Tuning an antibody Fv against the ribonuclease P protein of Mesoplasma florum

A surface that mixes charged, polar and oily groups poses a chemical problem: a binder must cover the hydrophobic parts without leaving buried charges unpaired. This site on the ribonuclease P protein component of Mesoplasma florum is such a surface, with aromatic rings set among lysines, arginines, glutamines and a glutamate. All structures and binding changes described here are computed predictions, not measurements.

The target sequence is: MKNKKIIKKNFEFQEIISKQEFHRNSAFVIYYSKNDKGYFRYGISVGKKLGNAVTRNKIKRQIRMMIQDQIKILPEFSYDIVIIARNRMMQNSFDQNQKELNKLVVRFLK

The starting Fv is: VH: QVQLVQSGAEVKKPGASVKVSCKAFGYTFTDYVLHWVRQAPGQGLEWVGWILPGSGRTNYAQKFQGRVTMTRDTSISTAYMELSRLRSDDTAVYYCARLADLHPDDSIWGQGTMVTVSS VL: DIQMTQSPSSVSASVGDRVTIACRASESIDFFLNWYQQRPGKAPQLLIYAATALYSGVPSRFSGSGSGTDFTLTINSLQPEDFATYYCQQFYSKNHTFGGGTKLEIK

Modelled complex:
Amino acid sequence: MKNKKIIKKNFEFQEIISKQEFHRNSAFVIYYSKNDKGYFRYGISVGKKLGNAVTRNKIKRQIRMMIQDQIKILPEFSYDIVIIARNRMMQNSFDQNQKELNKLVVRFLK
Amino acid sequence: QVQLVQSGAEVKKPGASVKVSCKAFGYTFTDYVLHWVRQAPGQGLEWVGWILPGSGRTNYAQKFQGRVTMTRDTSISTAYMELSRLRSDDTAVYYCARLADLHPDDSIWGQGTMVTVSS
Amino acid sequence: DIQMTQSPSSVSASVGDRVTIACRASESIDFFLNWYQQRPGKAPQLLIYAATALYSGVPSRFSGSGSGTDFTLTINSLQPEDFATYYCQQFYSKNHTFGGGTKLEIK
């Protein structure tokens, strides 16, 4: 179950991003594309400018924690999403970033 | 070292076609969108289109729809842009490039390929 | 297509001057704007991405500002190597249009 919901291949990220459908704020951009799977999938992109591999993996873990909480309180949807961390995200607390992420997730759900 | 290397200059007559190649080095070719951008002598940059090397999906500027074809061969990490029914105003340097996105790991441009269309 | 209009089309300035180059989008592109520098006879090089972010290795005398439709590239204390043509480019839509360019010439 967990593995089929996580997008890991960069080829798939580029397919979603190429559709140019997104929501954004100062901390995140979420690209999205409708899928026919009956469940959502998500991937997380953290650029090399945000830190070394250890730092980037820490940021990915934090974002996974944020999105898992949001999933529990939102209806299921059939979208693939790519969550892109922006530089400003690094200046915020976890709670600030979770609020920013929640704002975006709510906006594009039906 | 991340690099894009393009094929050499071409001289063509109006009505002919040209196919420019762009070989990628030092990165996973299928991981990034590849753009084509041209520049007529003394003029600005003009976006031609992009290809997703993984799937082969393309998107072309409206101006070039029906005349441009972008392809790739993932086995040799090479992209191609073919422009047909050439006119004198297609004379330009044609670049392949990884244009910046929200996380520009490496922003790189090929050296350019001069295509001259003369009567 | 989103049209990108740059002004001025050219500007003359001296080494040490401060120069401001404007770029206007025909509709809101939020912060999805890049700035490129092209020196004569060379391929373009990225300066600024996402409207305000300085690309790796670019000198701090370059800065970008703006959002929505109005954007500015500022060069503080011009150096001889800064005499080049500058292009804005949007990546908000599927079609990635460039501005017409601003040529920066030595006075």

Residues are numbered sequentially along each chain, not by an antibody convention. Each trial mutates the running best, which at first is the starting Fv.

Trial 1. With glutamine in place of heavy-chain Arg57, the Fv is predicted to bind more loosely. In CDR-H2, the arginine forms a salt bridge with target Glu15, hydrogen-bonds to Ser18 and rests against Lys19. Glutamine offers only a hydrogen bond to Lys19, so losing the charge pair is a likely cause. Arg57 stays.

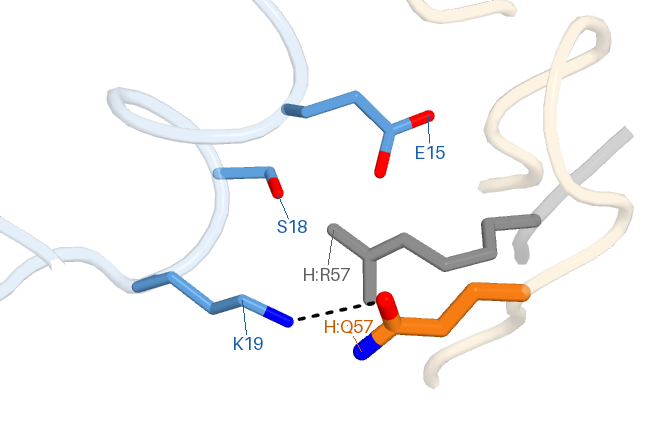
Glutamine (orange) in place of heavy-chain Arg57 (gray), with target Glu15, Ser18 and Lys19 in blue. These views use one predicted model apiece and draw its polar contacts as dashes; the text goes by what most predictions agree on, which may be fewer bonds.

Trial 2. Valine in place of heavy-chain Leu52, with tyrosine in place of heavy-chain Gly54: essentially no change in predicted binding. The tyrosine reaches target Phe11 from a CDR-H2 position that had no lasting contact. Meanwhile, leucine lies against target Gln14 and Glu15, and the shorter valine keeps only Glu15. A gain and a loss may be cancelling, and the pair is not kept.

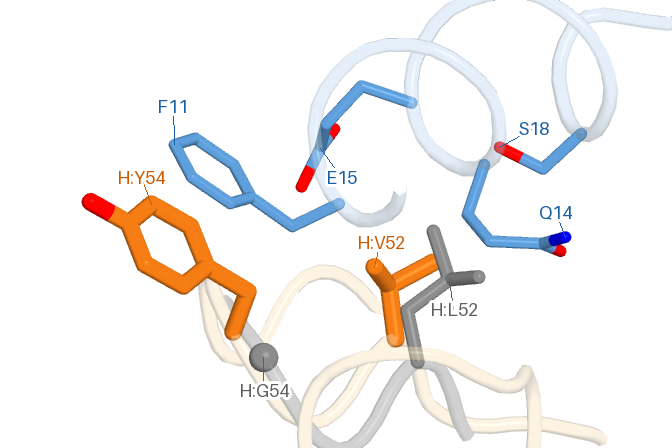
Valine and tyrosine in place of heavy-chain Leu52 and Gly54, with target Phe11, Gln14 and Glu15.

Trial 3. If glutamine is put in place of heavy-chain Asp31 and serine in place of heavy-chain His103, the target is expected to find the Fv a far looser partner. Asp31 in CDR-H1 contacts target Asn10, partly through a backbone hydrogen bond. His103 in CDR-H3 hydrogen-bonds to target Ser45 and the backbone of Gly47 and Ala85, and fits against Val46, Gly47 and Ile84. The mutant cannot be placed reliably on the target. Serine is probably too small to do the histidine's work, but neither mutation is tested alone. Both are dropped.

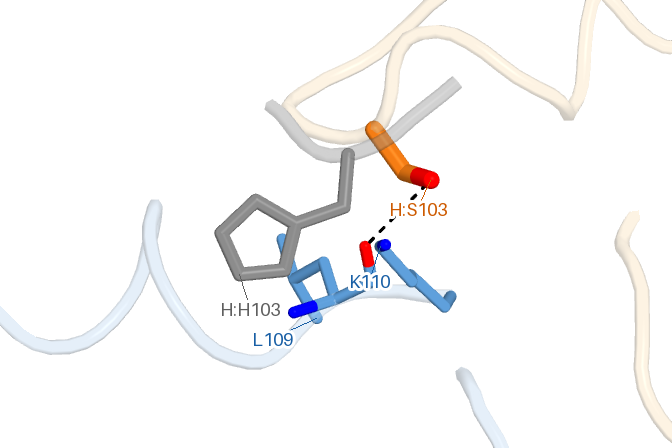
Serine in place of heavy-chain His103, with the old binder overlaid on the new pose and target Leu109 and Lys110 drawn.

Trial 4. With leucine in place of light-chain Asp30, the modelled Fv binds far worse. This CDR-L1 aspartate forms a salt bridge with target Arg24, which an uncharged leucine cannot supply. The mutant's binding geometry is uncertain, but the result suggests that the charge pair helps anchor the light chain. Asp30 stays.

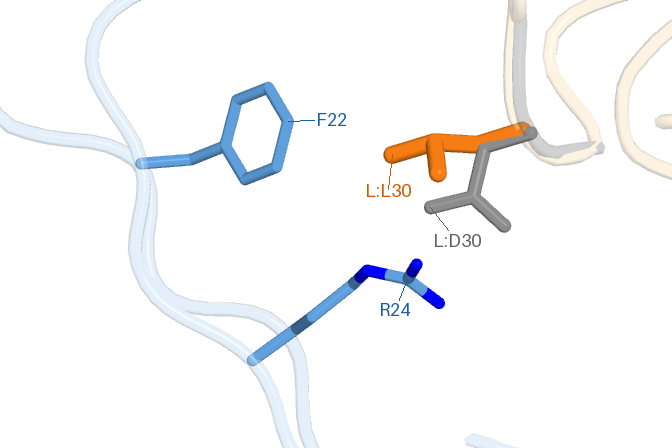
Leucine in place of light-chain Asp30, with the old binder overlaid on the new pose and target Phe22 and Arg24 drawn.

Trial 5. Given only tyrosine in place of heavy-chain Gly54, the Fv is predicted to bind more tightly. Glycine has no side chain to offer, whereas the tyrosine ring settles against target Phe11, probably burying hydrophobic surface. Comparison with trial 2 suggests that Val52 offsets this benefit there. The Tyr54 variant becomes the running best.

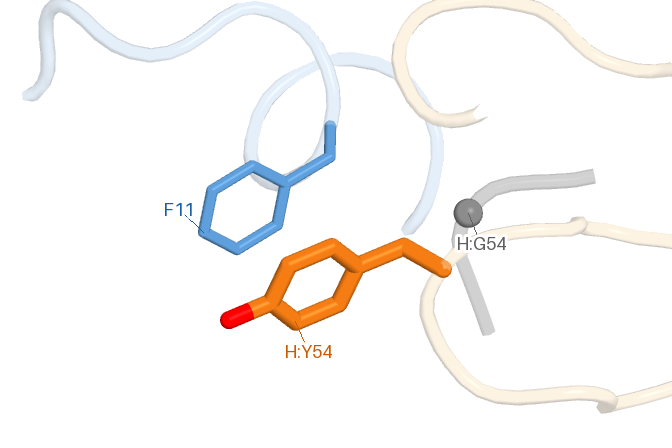
Tyrosine in place of heavy-chain Gly54, with target Phe11.

Trial 6. Glutamate in place of heavy-chain Asp105, with threonine in place of light-chain Ser93: about the same computed binding. In the running best, Asp105 of CDR-H3 forms a salt bridge with target Lys48, while glutamate merely leans on that lysine. In CDR-L3, a backbone hydrogen bond to target Gln20 fades to a glancing contact. Gains elsewhere, including closer light-chain packing around target Arg24, may compensate. Neither mutation is kept.

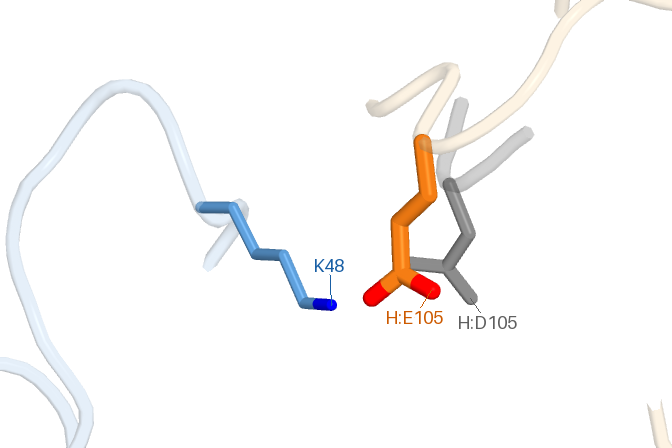
Glutamate in place of heavy-chain Asp105, with target Lys48.

Trial 7. If valines are put in place of heavy-chain Leu52 and Pro104, the target is predicted to find a slightly tighter partner. Val52 again keeps target Glu15 and gives up Gln14, which Val104 now grazes. Heavy-chain Ser55 gains a backbone hydrogen bond to target Glu15, and heavy-chain His103 trades packing against target Gly47 and Ile84 for contacts with Asn10 and Phe13. Removing the rigid proline may let CDR-H3 resettle, though that mutation is not tested alone. Both valines are carried forward.

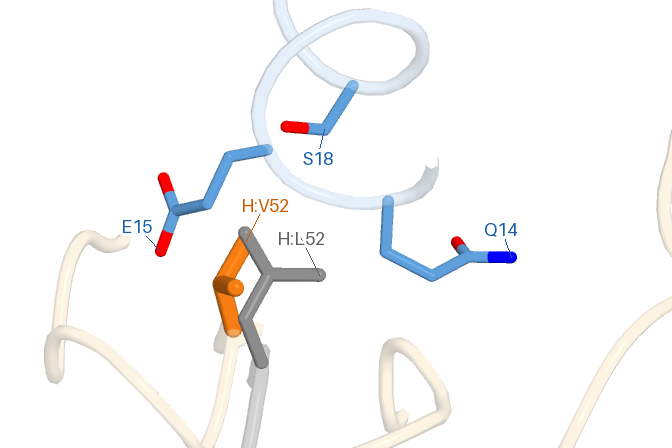
Valine in place of heavy-chain Leu52, with target Gln14, Glu15 and Ser18.

Trial 8. With threonine in place of light-chain Ser93 and leucine in place of light-chain His96, the Fv is expected to bind about the same. Both original CDR-L3 residues only brush target Gln20. Threonine still does, and leucine makes no lasting contact. These side chains appear to contribute little, and the running best stands.

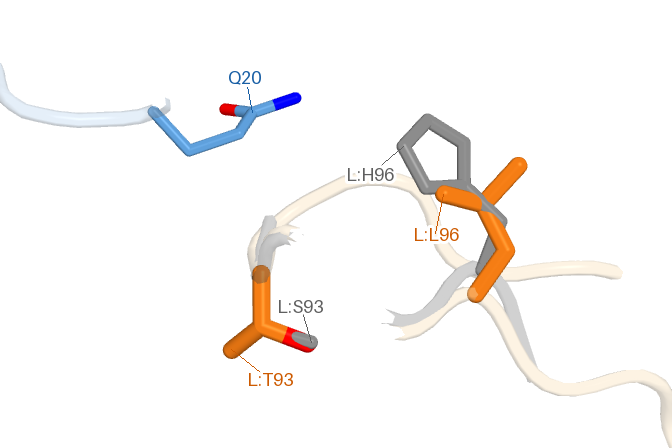
Threonine and leucine in place of light-chain Ser93 and His96, with target Gln20.

Trial 9. Given tyrosine in place of light-chain Phe31 and isoleucine in place of light-chain Phe32, the Fv is predicted to bind much like the running best. In CDR-L1, position 31 still lies against target Val29 and Arg86, and position 32 against Phe22. The replacements seem to supply enough nonpolar bulk for the same packing, but they are not adopted.

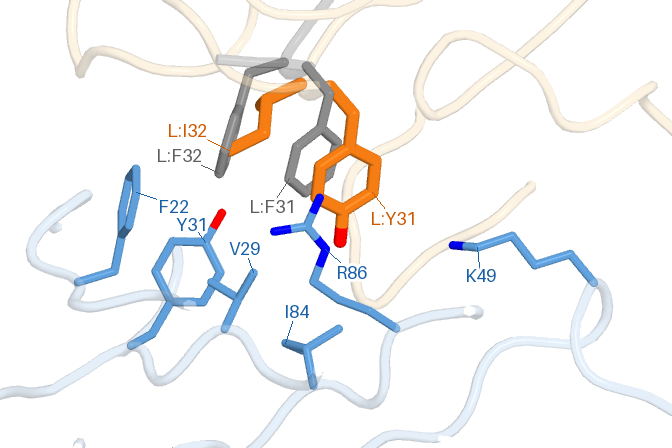
Tyrosine and isoleucine in place of light-chain Phe31 and Phe32, with target Phe22, Val29 and Arg86.

Trial 10. Valine in place of heavy-chain Tyr54: no appreciable change in modelled binding. Valine preserves the contact with target Phe11 and also touches Glu15. Read alongside trial 5, this suggests that the position benefits from a hydrophobic side chain, which need not be aromatic. Tyr54 remains.

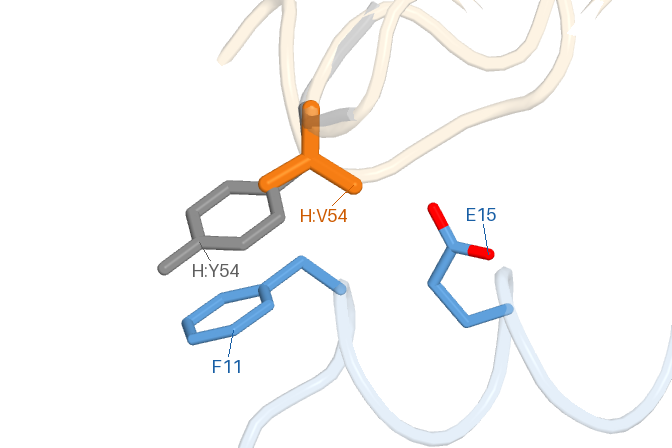
Valine in place of heavy-chain Tyr54, with target Phe11 and Glu15.

Trial 11. If tyrosine goes in place of heavy-chain Arg57 and valine in place of light-chain Phe32, the predicted result is a far looser partner. Tyrosine holds none of the arginine's contacts with target Glu15, Ser18 and Lys19, and valine scarcely reaches target Phe22. Weakening two separate patches may explain the large drop, although their shares cannot be separated. Both mutations are discarded.

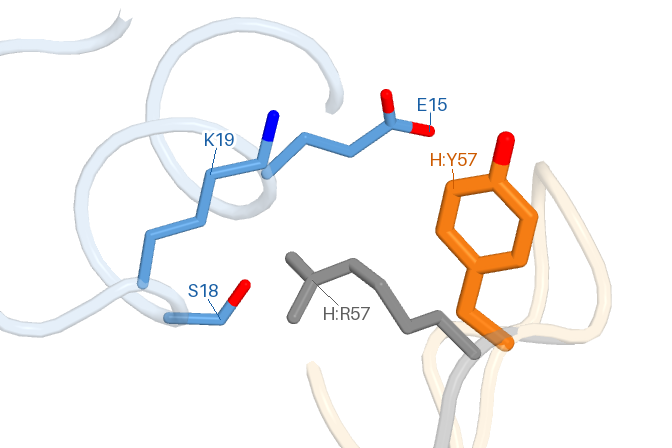
Tyrosine in place of heavy-chain Arg57, with target Glu15, Ser18 and Lys19.

Trial 12. With isoleucine in place of heavy-chain Tyr54 and glutamate in place of heavy-chain Arg57, the Fv is computed to bind about the same. Isoleucine covers target Phe11 and touches Glu15. Reversing the charge at position 57 loses the bonds to target Glu15 and Ser18 but creates a salt bridge with Lys19. Because this helix presents both charges, either sign may find a partner, whereas neutral glutamine and tyrosine cannot form a salt bridge. Isoleucine could also be compensating. The running best is unchanged.

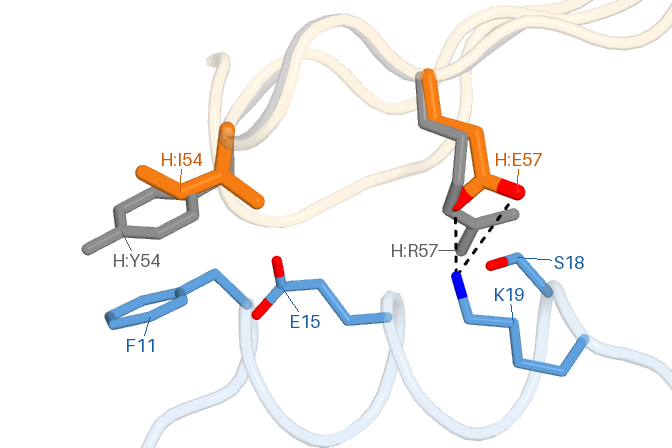
Isoleucine and glutamate in place of heavy-chain Tyr54 and Arg57, with target Phe11, Glu15, Ser18 and Lys19.

Trial 13. Given histidine in place of heavy-chain Tyr32, the Fv is predicted to bind about as well as the running best. The CDR-H1 tyrosine only skims target Asn10 and Gln14, and histidine skims Gln14, so little seems to be at stake. Tyr32 stays.

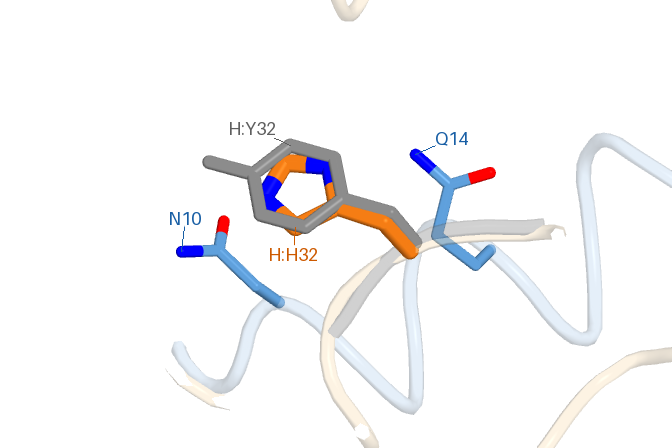
Histidine in place of heavy-chain Tyr32, with target Asn10 and Gln14.

Trial 14. Glutamate in place of heavy-chain Asp105, with serine in place of light-chain Ala53: a better predicted binder. Glutamate keeps the hydrogen bond that aspartate now makes to the backbone of target Lys48 and, being one methylene longer, also lies against Gly47. In CDR-L2, serine makes only marginal contact with target Lys49, as alanine does. The added packing may help, but glutamate brings no gain in trial 6, with a different background and companion mutation, so the credit belongs to the pair. Both are kept.

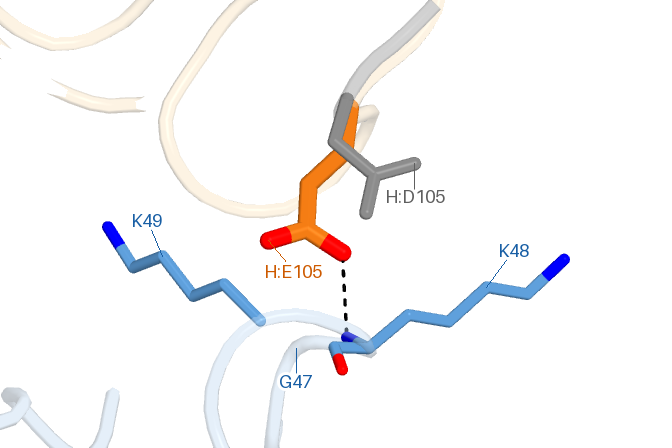
Glutamate in place of heavy-chain Asp105, with target Gly47, Lys48 and Lys49.

The best design overall is that of trial 14, which is predicted to bind far better than the starting Fv. It carries heavy-chain Val52, Tyr54, Val104 and Glu105, and light-chain Ser53.

Its sequence is: VH: QVQLVQSGAEVKKPGASVKVSCKAFGYTFTDYVLHWVRQAPGQGLEWVGWIVPYSGRTNYAQKFQGRVTMTRDTSISTAYMELSRLRSDDTAVYYCARLADLHVEDSIWGQGTMVTVSS VL: DIQMTQSPSSVSASVGDRVTIACRASESIDFFLNWYQQRPGKAPQLLIYAATSLYSGVPSRFSGSGSGTDFTLTINSLQPEDFATYYCQQFYSKNHTFGGGTKLEIK

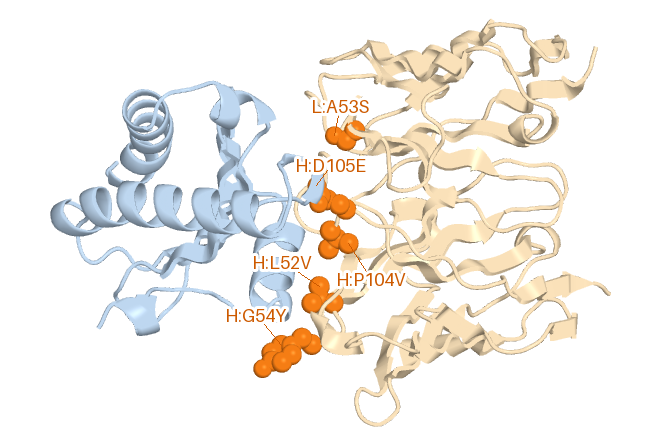
The whole final complex, with the target pale blue, the binder pale orange and the side chains that differ from the start as orange spheres.

For this target, the predictions favor charge pairs on both antibody chains, supported by hydrophobic packing. Light-chain position 30 is best left as aspartate, facing target Arg24. Heavy-chain position 57 appears to want a salt bridge: arginine pairs with target Glu15, and glutamate, tested only alongside another mutation, pairs with Lys19.

The predictions also favor a side chain at heavy-chain position 54 that covers target Phe11, whether tyrosine or a branched aliphatic residue. Bulky, largely nonpolar residues suit light-chain positions 31 and 32, against target Val29 and Phe22. In the final CDR-H3, heavy-chain Leu102 meets target Val29 and Ile84, heavy-chain His103 combines ring packing with hydrogen bonds to target Asn10 and Ser45, and heavy-chain Glu105 reaches the backbone of target Lys48.

The changes to avoid, on these predictions, are removing the charge at light-chain position 30 or heavy-chain position 57 and leaving glycine at heavy-chain position 54. Small side chains at heavy-chain position 103 and light-chain position 32 also look risky, though that evidence comes only from paired mutations.